Mutating a nanobody against an Acinetobacter LprI-like protein

The target was the lysozyme inhibitor LprI-like N-terminal domain-containing protein from Acinetobacter.

Target sequence: MYLKYWALGLVLALPIQAQAMGYSTDYISCMNAAGTHSASLANCMQSEFSKQDDRLKSLFKQTLDLYSDKEKKAQKKYQKQWLKQRSQQCDKAQKSVSDDYKMKYYNCALKQTVNRANSLEKLTYRL

Starting nanobody, numbered sequentially rather than by an antibody scheme: DVQLQASGGGSVQAGGSLRLSCVASQNISSFYAMGWYRQVPGSQRERVALIARRRIIYAGSVEGRFTISRDNAKNSIYLQMNNLKPEDSAVYYCRADSRDTYWGQGTQVTVSS

Computed backbone of the complex, before any changes:
Amino acid sequence: MYLKYWALGLVLALPIQAQAMGYSTDYISCMNAAGTHSASLANCMQSEFSKQDDRLKSLFKQTLDLYSDKEKKAQKKYQKQWLKQRSQQCDKAQKSVSDDYKMKYYNCALKQTVNRANSLEKLTYRL
Amino acid sequence: DVQLQASGGGSVQAGGSLRLSCVASQNISSFYAMGWYRQVPGSQRERVALIARRRIIYAGSVEGRFTISRDNAKNSIYLQMNNLKPEDSAVYYCRADSRDTYWGQGTQVTVSS
Repeated sequence: MYLKYWALGLVLALPIQAQAMGYSTDYISCMNAAGTHSASLANCMQSEFSKQDDRLKSLFKQTLDLYSDKEKKAQKKYQKQWLKQRSQQCDKAQKSVSDDYKMKYYNCALKQTVNRANSLEKLTYRL
Repeated sequence: DVQLQASGGGSVQAGGSLRLSCVASQNISSFYAMGWYRQVPGSQRERVALIARRRIIYAGSVEGRFTISRDNAKNSIYLQMNNLKPEDSAVYYCRADSRDTYWGQGTQVTVSS
């Protein structure tokens, strides 16, 4: 069978592979090696969050270049509000201390940041 | 390393036309945008026209008079400048945007009364 498994969203669509769009290969390897160890998972997520936050900043700058000066003001306001909401929502996601808190915070922040960066990347193809 | 070669500048009387060209050293489909910027001495570069994958943006001062276009086969963008005014006199720069930003060397446009 020579069908493109890519296009079909294949049979064994693992949750991690379904959410792998935009994540680095280093993150995937780090998470696999960490297994269920909360401190190791938190370190993987924190490291990837740093990379994805830099990616988000870069993509936001790129998308601003595709707007008129009038449109840029609204886009900057929306991005500022989005960053505030990410911080507020991810702070609410943690109720634990130590490694569980760190893991829950960075899991929330990383997921939201990757999703936003992916959306901005798609936008550069639609503008 | 990306190189952008801008040409087509010159001197023209007010009301005249010029066509600028910018040839890229690489396939321009890899850029999310290309554009034309202009600068007079003592001022910052200002965006004149931008061409993205699906939209085109002009500065208000040139809308209706200038037209940006793209030819992927020639790895080029163009700026058709009609009804030129003395205020359009500047050095015109081609720009291409990907992960990095690339600039051409510039071409002088001089519009006399």

All structures and outcomes described here were computed predictions, and none was tested in an experiment.

In step 1, with Tyr32Trp/Arg55Pro/Asp97Asn, the binder was predicted to grip the target worse than the starting design, which remained the current lead. In that design, Tyr32 in CDR1 lay against target Gln62 and Leu66 and hydrogen-bonded to Asp65, while Arg55 in CDR2 formed a salt bridge with target Glu71. Neutralizing Asp97 in CDR3 might have eased repulsion from target Asp65, but proline could not keep the salt bridge. The variant could not be placed reliably, leaving each mutation's share unknown.

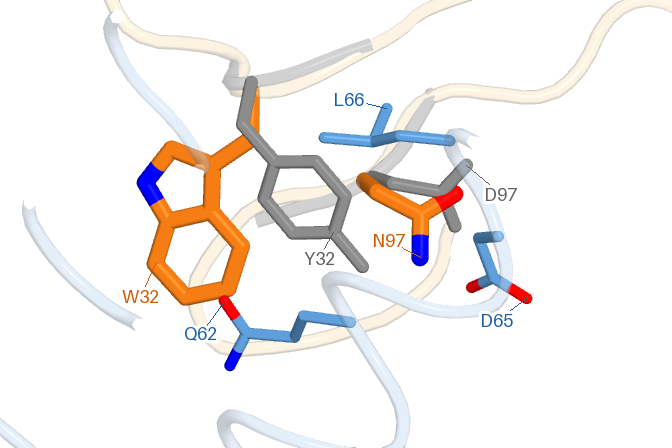
Tyr32Trp and Asp97Asn overlaid on the lead's pose near target Gln62, Asp65 and Leu66, with old side chains gray, new ones orange and target residues blue. Each close-up shows one of several predicted models, with close polar atoms joined by dashes; the description keeps to bonds found in a majority of the models.

Bearing Ala33Val/Arg53Val/Arg54Tyr in step 2, the binder was expected to bind less strongly than the current lead. Its CDR2 arginines had rested on the target's C-terminal end, Arg53 on Tyr125 and Arg54 on Arg126, while Ala33 in CDR1 only grazed target Leu66. Valine may have been too short to replace Arg53, though the new contacts were uncertain.

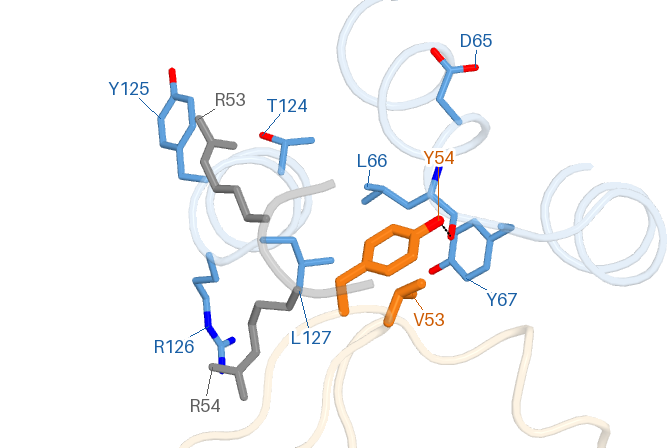
Arg54Tyr and Arg53Val with target Asp65 to Tyr67 and Thr124 to Leu127.

In step 3, the predicted affinity conferred by Leu50Phe/Arg53His/Arg99Gly trailed that of the current lead. Leu50 in CDR2 and Arg99 in CDR3 had made only glancing contact, whereas binder Arg53 had touched target Tyr125 and hydrogen-bonded to the backbone of Thr124. Histidine's shorter reach was a plausible cause, but there was no dependable pose to confirm it.

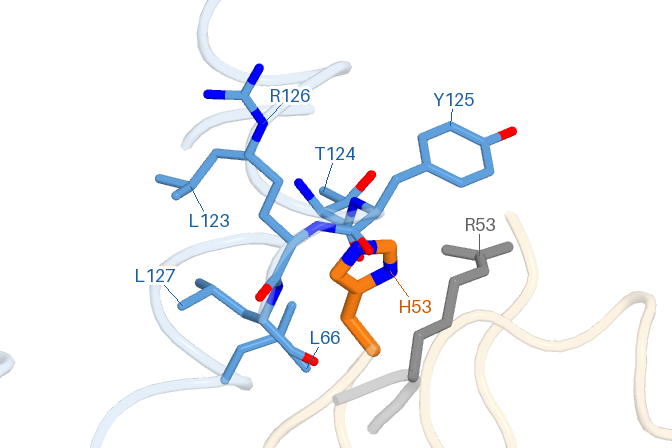
Arg53His overlaid on the lead's pose beside target Thr124, Tyr125 and Leu127.

Following Ala52Trp in step 4, the target was predicted to be bound worse than by the current lead. This small CDR2 residue had brushed target Leu66 and Leu127. The variant found no convincing placement, which suggested that a bulky indole ring had too little room there.

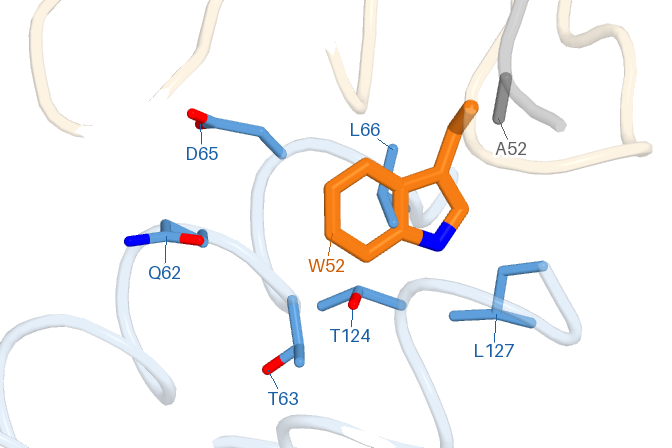
Ala52Trp overlaid on the lead's pose near target Leu66, Thr124 and Leu127.

Introducing Ala33Met/Leu50His/Arg55Tyr/Arg95His in step 5 decreased the binder's computed affinity. The mutations removed the arginines that paired with target acids: Arg55 with Glu71, and Arg95 in CDR3 with Asp65. They also changed the binder side chains skirting target Leu66. Lost charge pairing could have mattered, but the binding geometry was unresolved.

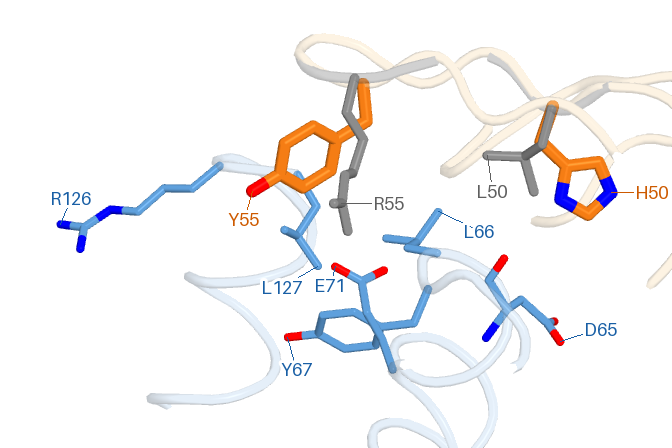
Arg55Tyr and Leu50His overlaid on the lead's pose with target Asp65, Leu66, Glu71 and Leu127.

In step 6, the Tyr32Leu variant's engagement with the target was predicted to fade. Leucine kept a hydrophobic side chain in CDR1 but lacked both the flat ring that had met target Gln62 and Leu66 and any group able to bond to Asp65. No trustworthy pose emerged, but the result implied that hydrophobicity alone was insufficient at this position.

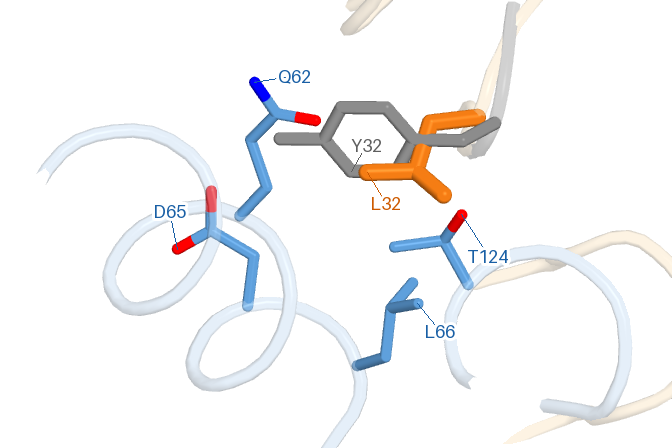
Tyr32Leu overlaid on the lead's pose among target Gln62, Asp65, Leu66 and Thr124.

With Arg53Met/Ile57Tyr/Arg95His in step 7, the binder's modelled grip was worse than the current lead's. Ile57 in CDR2 had nestled against target Leu66, Tyr67 and Ser68, where tyrosine may have been too large. Methionine also lacked the hydrogen-bond donors of binder Arg53, and histidine was a doubtful salt-bridge partner for target Asp65. The uncertain structure could not distinguish these explanations.

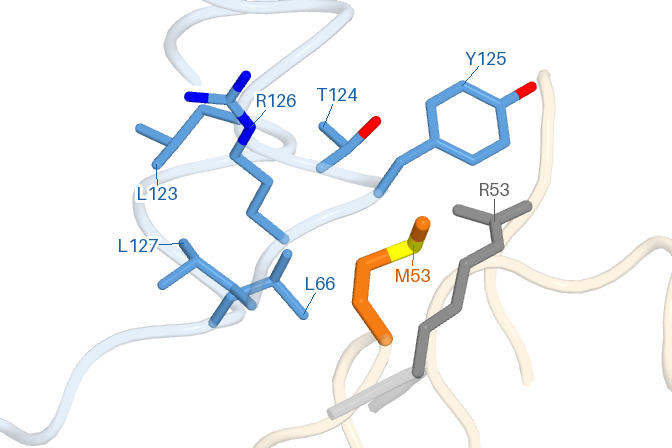
Arg53Met overlaid on the lead's pose beside target Thr124, Tyr125 and Arg126.

Bearing only Arg55Leu in step 8, the binder was predicted to bind less strongly. Its Arg55 had paired with target Glu71, hydrogen-bonded to the backbone of Leu66 and lain along Leu127. Leucine could offer nonpolar surface but neither polar interaction. Although the variant's placement was unclear, this single mutation argued that the long, charged side chain mattered.

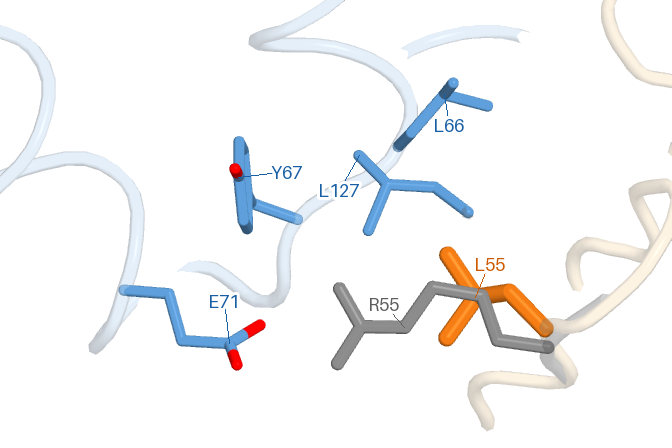
Arg55Leu overlaid on the lead's pose with target Leu66, Tyr67, Glu71 and Leu127.

In step 9, the computed affinity conferred by Tyr32Gln/Arg53Ser/Arg95Lys/Ser98Tyr fell short of the current lead's. Lysine preserved the charge that had faced target Asp65, and Ser98 in CDR3 had scarcely reached target Gln62. Losing the binder's ring at 32 and long side chain at 53 seemed likelier causes, though the new contacts could not be assigned.

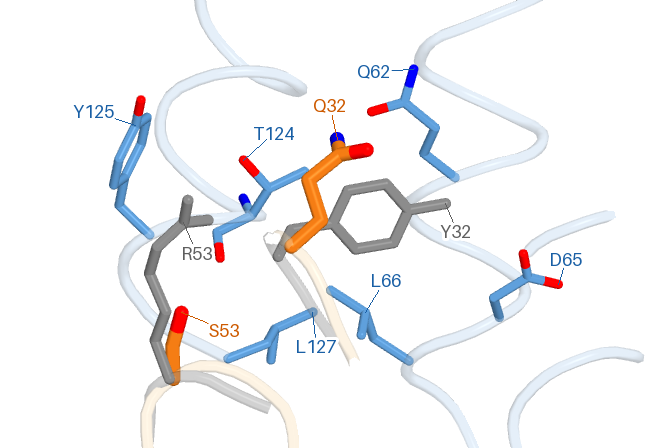
Tyr32Gln and Arg53Ser overlaid on the lead's pose near target Gln62, Leu66, Thr124 and Tyr125.

Following Arg54Tyr alone in step 10, the target was expected to be bound worse than by the current lead. Binder Arg54 had leaned on target Arg126 and shared a main-chain hydrogen bond with Leu127. Tyrosine could in principle keep that bond, so its rigid ring may have fitted poorly, but no reliable pose was available to show this.

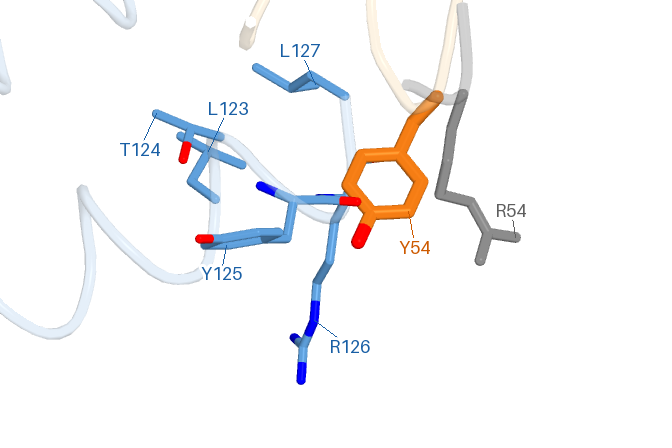
Arg54Tyr overlaid on the lead's pose beside target Tyr125, Arg126 and Leu127.

Introducing Ala52Gly/Arg55Pro/Arg99Gly in step 11 lowered predicted affinity. Binder Ala52 and Arg99 had touched the target only lightly. Proline at 55 removed the partner of target Glu71 and, lacking a backbone NH, might also have disturbed main-chain pairing with target Leu127. The variant had no well-defined bound position.

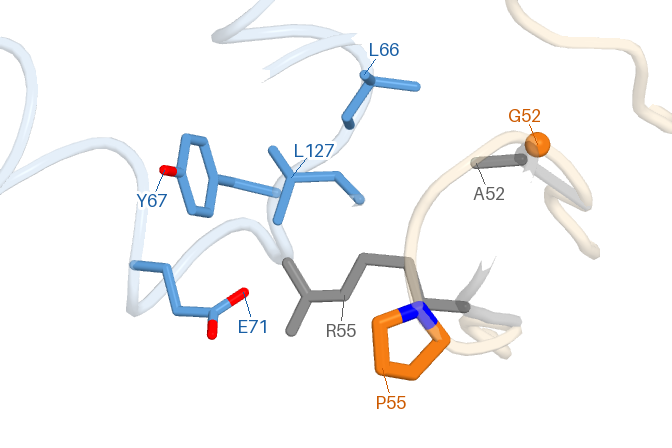
Arg55Pro and Ala52Gly overlaid on the lead's pose with target Leu66, Glu71 and Leu127.

In step 12, the Tyr32Arg/Arg55Gln/Ile57Val variant's modelled engagement weakened, leaving the starting design as the current lead. Each replaced residue had contacted target Leu66. Glutamine could not form a salt bridge with target Glu71, and the other mutations removed an aromatic ring and some nonpolar surface. Any of these could have contributed, and the pose remained uncertain.

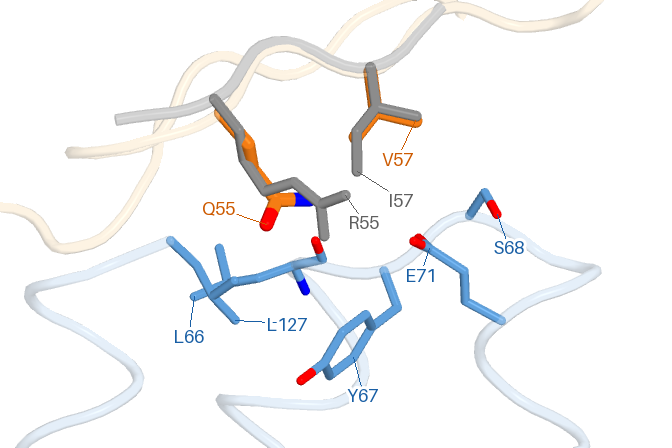
Arg55Gln and Ile57Val overlaid on the lead's pose near target Leu66, Tyr67, Ser68 and Glu71.

With Ala52Gly alone in step 13, the binder was predicted to grip the target far better, and it became the current lead. Glycine, like alanine, only skimmed target Leu66 and Leu127, so the contact changes lay elsewhere. Binder Tyr32 left target Gln62 and Leu66 to rest on Leu59 and hydrogen-bond to Glu121. Binder Ala33 settled onto target Leu66, while Ile57 lost touch with target Ser68.

Removing a methyl group, or freeing the backbone, probably let the loops seat better, a reading consistent with the tryptophan result. The same mutation had been present in step 11, where its companions evidently masked the benefit.

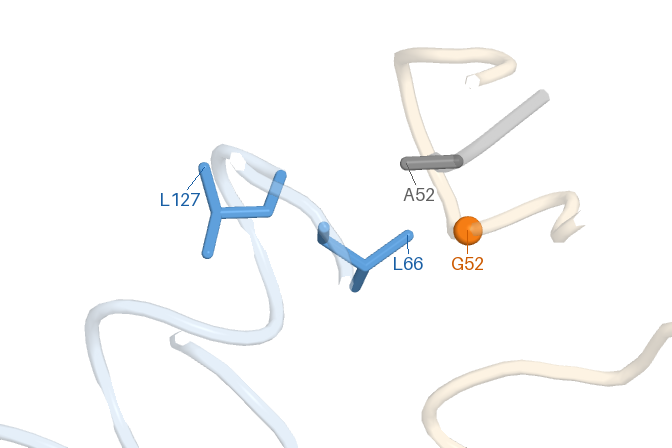
Ala52Gly beside target Leu66 and Leu127.

Bearing Ala33Pro/Ile57Val/Arg99Tyr/Thr101Ser in step 14, the binder was predicted to bind far less strongly than the current lead, and these mutations were dropped. Pro33 and Val57 still met target Leu66, and Tyr99 made a backbone hydrogen bond to target Ser58. However, Thr101 in CDR3 had hydrogen-bonded to target Gln62, and serine kept no lasting contact. Binder Tyr32 also lost its hold on target Leu59, Glu121 and Thr124. These losses apparently outweighed the gains, which included a bond from binder Arg53 to the target Thr124 backbone, but no single mutation could be blamed.

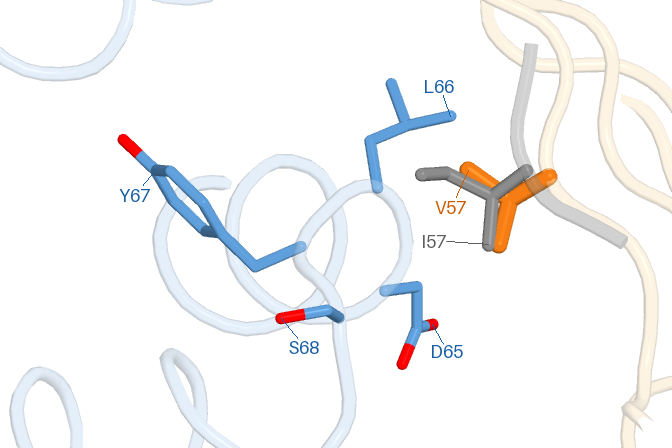
Ile57Val with target Asp65, Leu66, Tyr67 and Ser68.

In step 15, the predicted affinity conferred by Tyr32Phe/Leu50Phe/Ile51Thr exceeded that of the current lead, and all three were carried forward with Gly52. Without the hydroxyl, binder residue 32 gave up its bond to target Glu121 and its contact with Leu59, lying instead against Gln62 and Leu66 while keeping Thr124. In CDR2, Phe50 covered target Asp65 and Leu66 as leucine had in the lead, Thr51 stayed marginal, and Arg53 gained a bond to the target Thr124 backbone. A nonpolar ring may have suited the surface around target Leu66, though the credit belonged to the set.

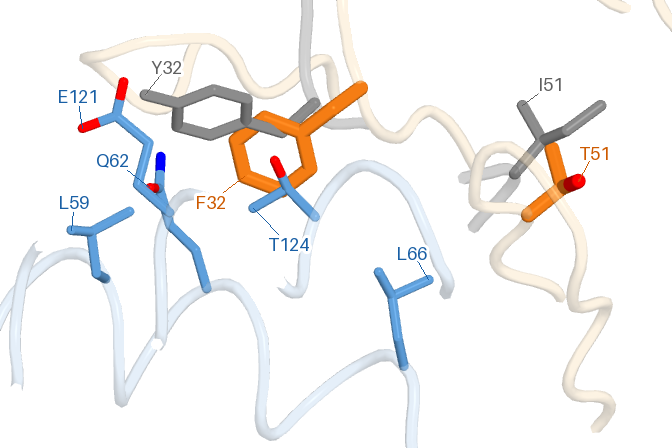
Tyr32Phe and Ile51Thr with target Leu59, Gln62, Leu66, Glu121 and Thr124.

Following Ser29Leu/Arg54Ile/Arg95Val/Asp97Tyr in step 16, the target was predicted to be bound better, making this variant the current lead. Val95 surrendered the salt bridge to target Asp65, but Tyr97 lay against that aspartate and hydrogen-bonded to it while keeping contact with target Gln62. Framework residues Tyr37 and Arg47 also gained packing against target Asp65, although Phe50 lost its contact with target Leu66. Replacing a nearby acid with a neutral hydrogen-bond donor plausibly compensated for the missing bridge.

Binder Ile54 preserved the contact with target Arg126 and the main-chain bond to Leu127, so neither required arginine. Leu29 in CDR1, like the serine before it, made no persistent contact. The individual contributions remained unknown.

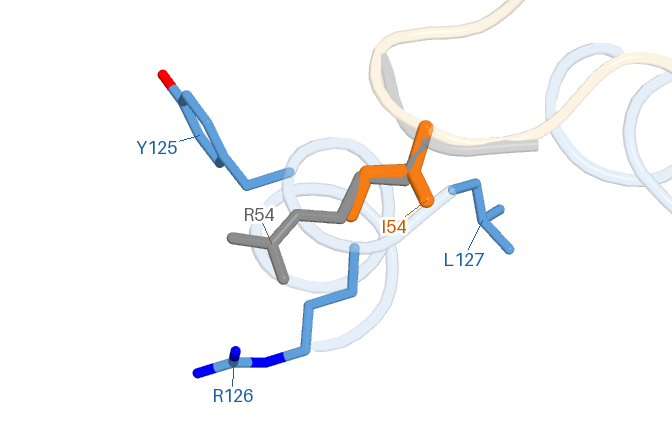
Arg54Ile beside target Tyr125, Arg126 and Leu127.

Introducing Phe32Arg in step 17 sharply decreased computed affinity, and the current lead was kept. Phenylalanine had sat against target Gln62, Leu66 and Thr124, whereas arginine merely grazed target Tyr125. The binder shifted, and its Arg53 lost its hydrogen bonds to target Thr124. A flexible, charged side chain seemed a poor substitute for a ring on this partly nonpolar patch.

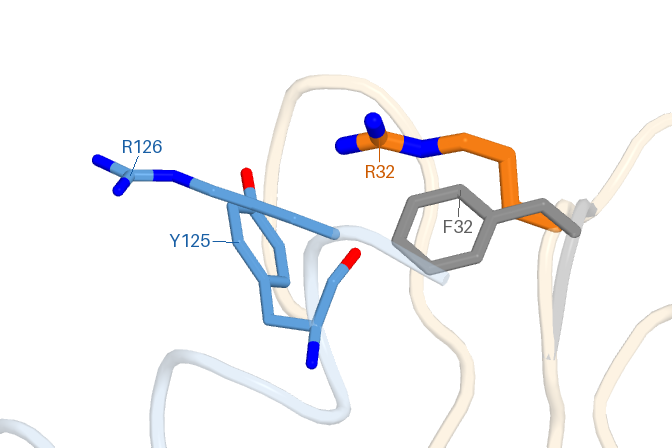
Phe32Arg near target Tyr125 and Arg126, with the previous binder overlaid on the new pose.

The best design overall came from step 16 and was predicted to bind far better than the start. It carried Ser29Leu/Tyr32Phe/Leu50Phe/Ile51Thr/Ala52Gly/Arg54Ile/Arg95Val/Asp97Tyr.

Final sequence: DVQLQASGGGSVQAGGSLRLSCVASQNILSFFAMGWYRQVPGSQRERVAFTGRIRIIYAGSVEGRFTISRDNAKNSIYLQMNNLKPEDSAVYYCVAYSRDTYWGQGTQVTVSS

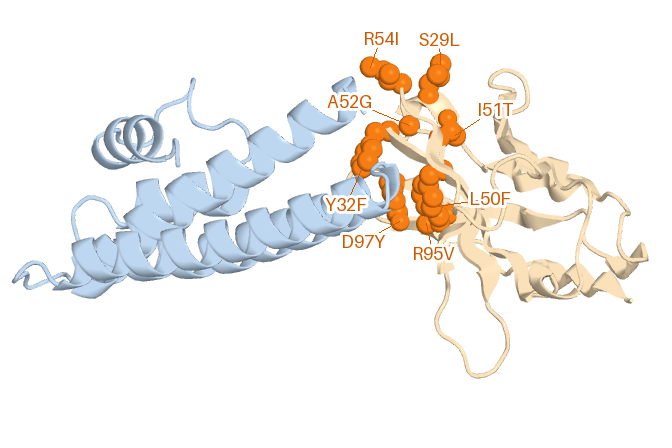
The whole final complex, with the target pale blue, the binder pale orange and side chains that differ from the start shown as orange spheres.

Taken together, the predictions favored a binder that covered the target helix bearing Gln62, Asp65 and Leu66 while holding the C-terminal stretch from Thr124 to Leu127. Single mutations gave the clearest guidance: glycine at binder position 52, an aromatic ring of phenylalanine or tyrosine at 32, and arginine at 55 to reach target Glu71 and the Leu66 backbone. Position 54 accommodated arginine or isoleucine, with its main chain bonded to target Leu127.

Other preferences rested on combined mutations and modelled contacts. These favored binder Arg53 against target Thr124 and Tyr125, nonpolar Ala33 and Ile57 against target Leu66, and Tyr37, Arg47, Phe50 and Tyr97 around target Asp65, where a salt bridge from position 95 was dispensable in that setting. Target Gln62 was held by hydrogen bonds from binder Thr101 and the backbone of Ser98 and Asp100. The changes to avoid in the binder, according to the predictions, were bulk at 52, leucine or arginine at 32, tyrosine at 54 and loss of the arginine at 55.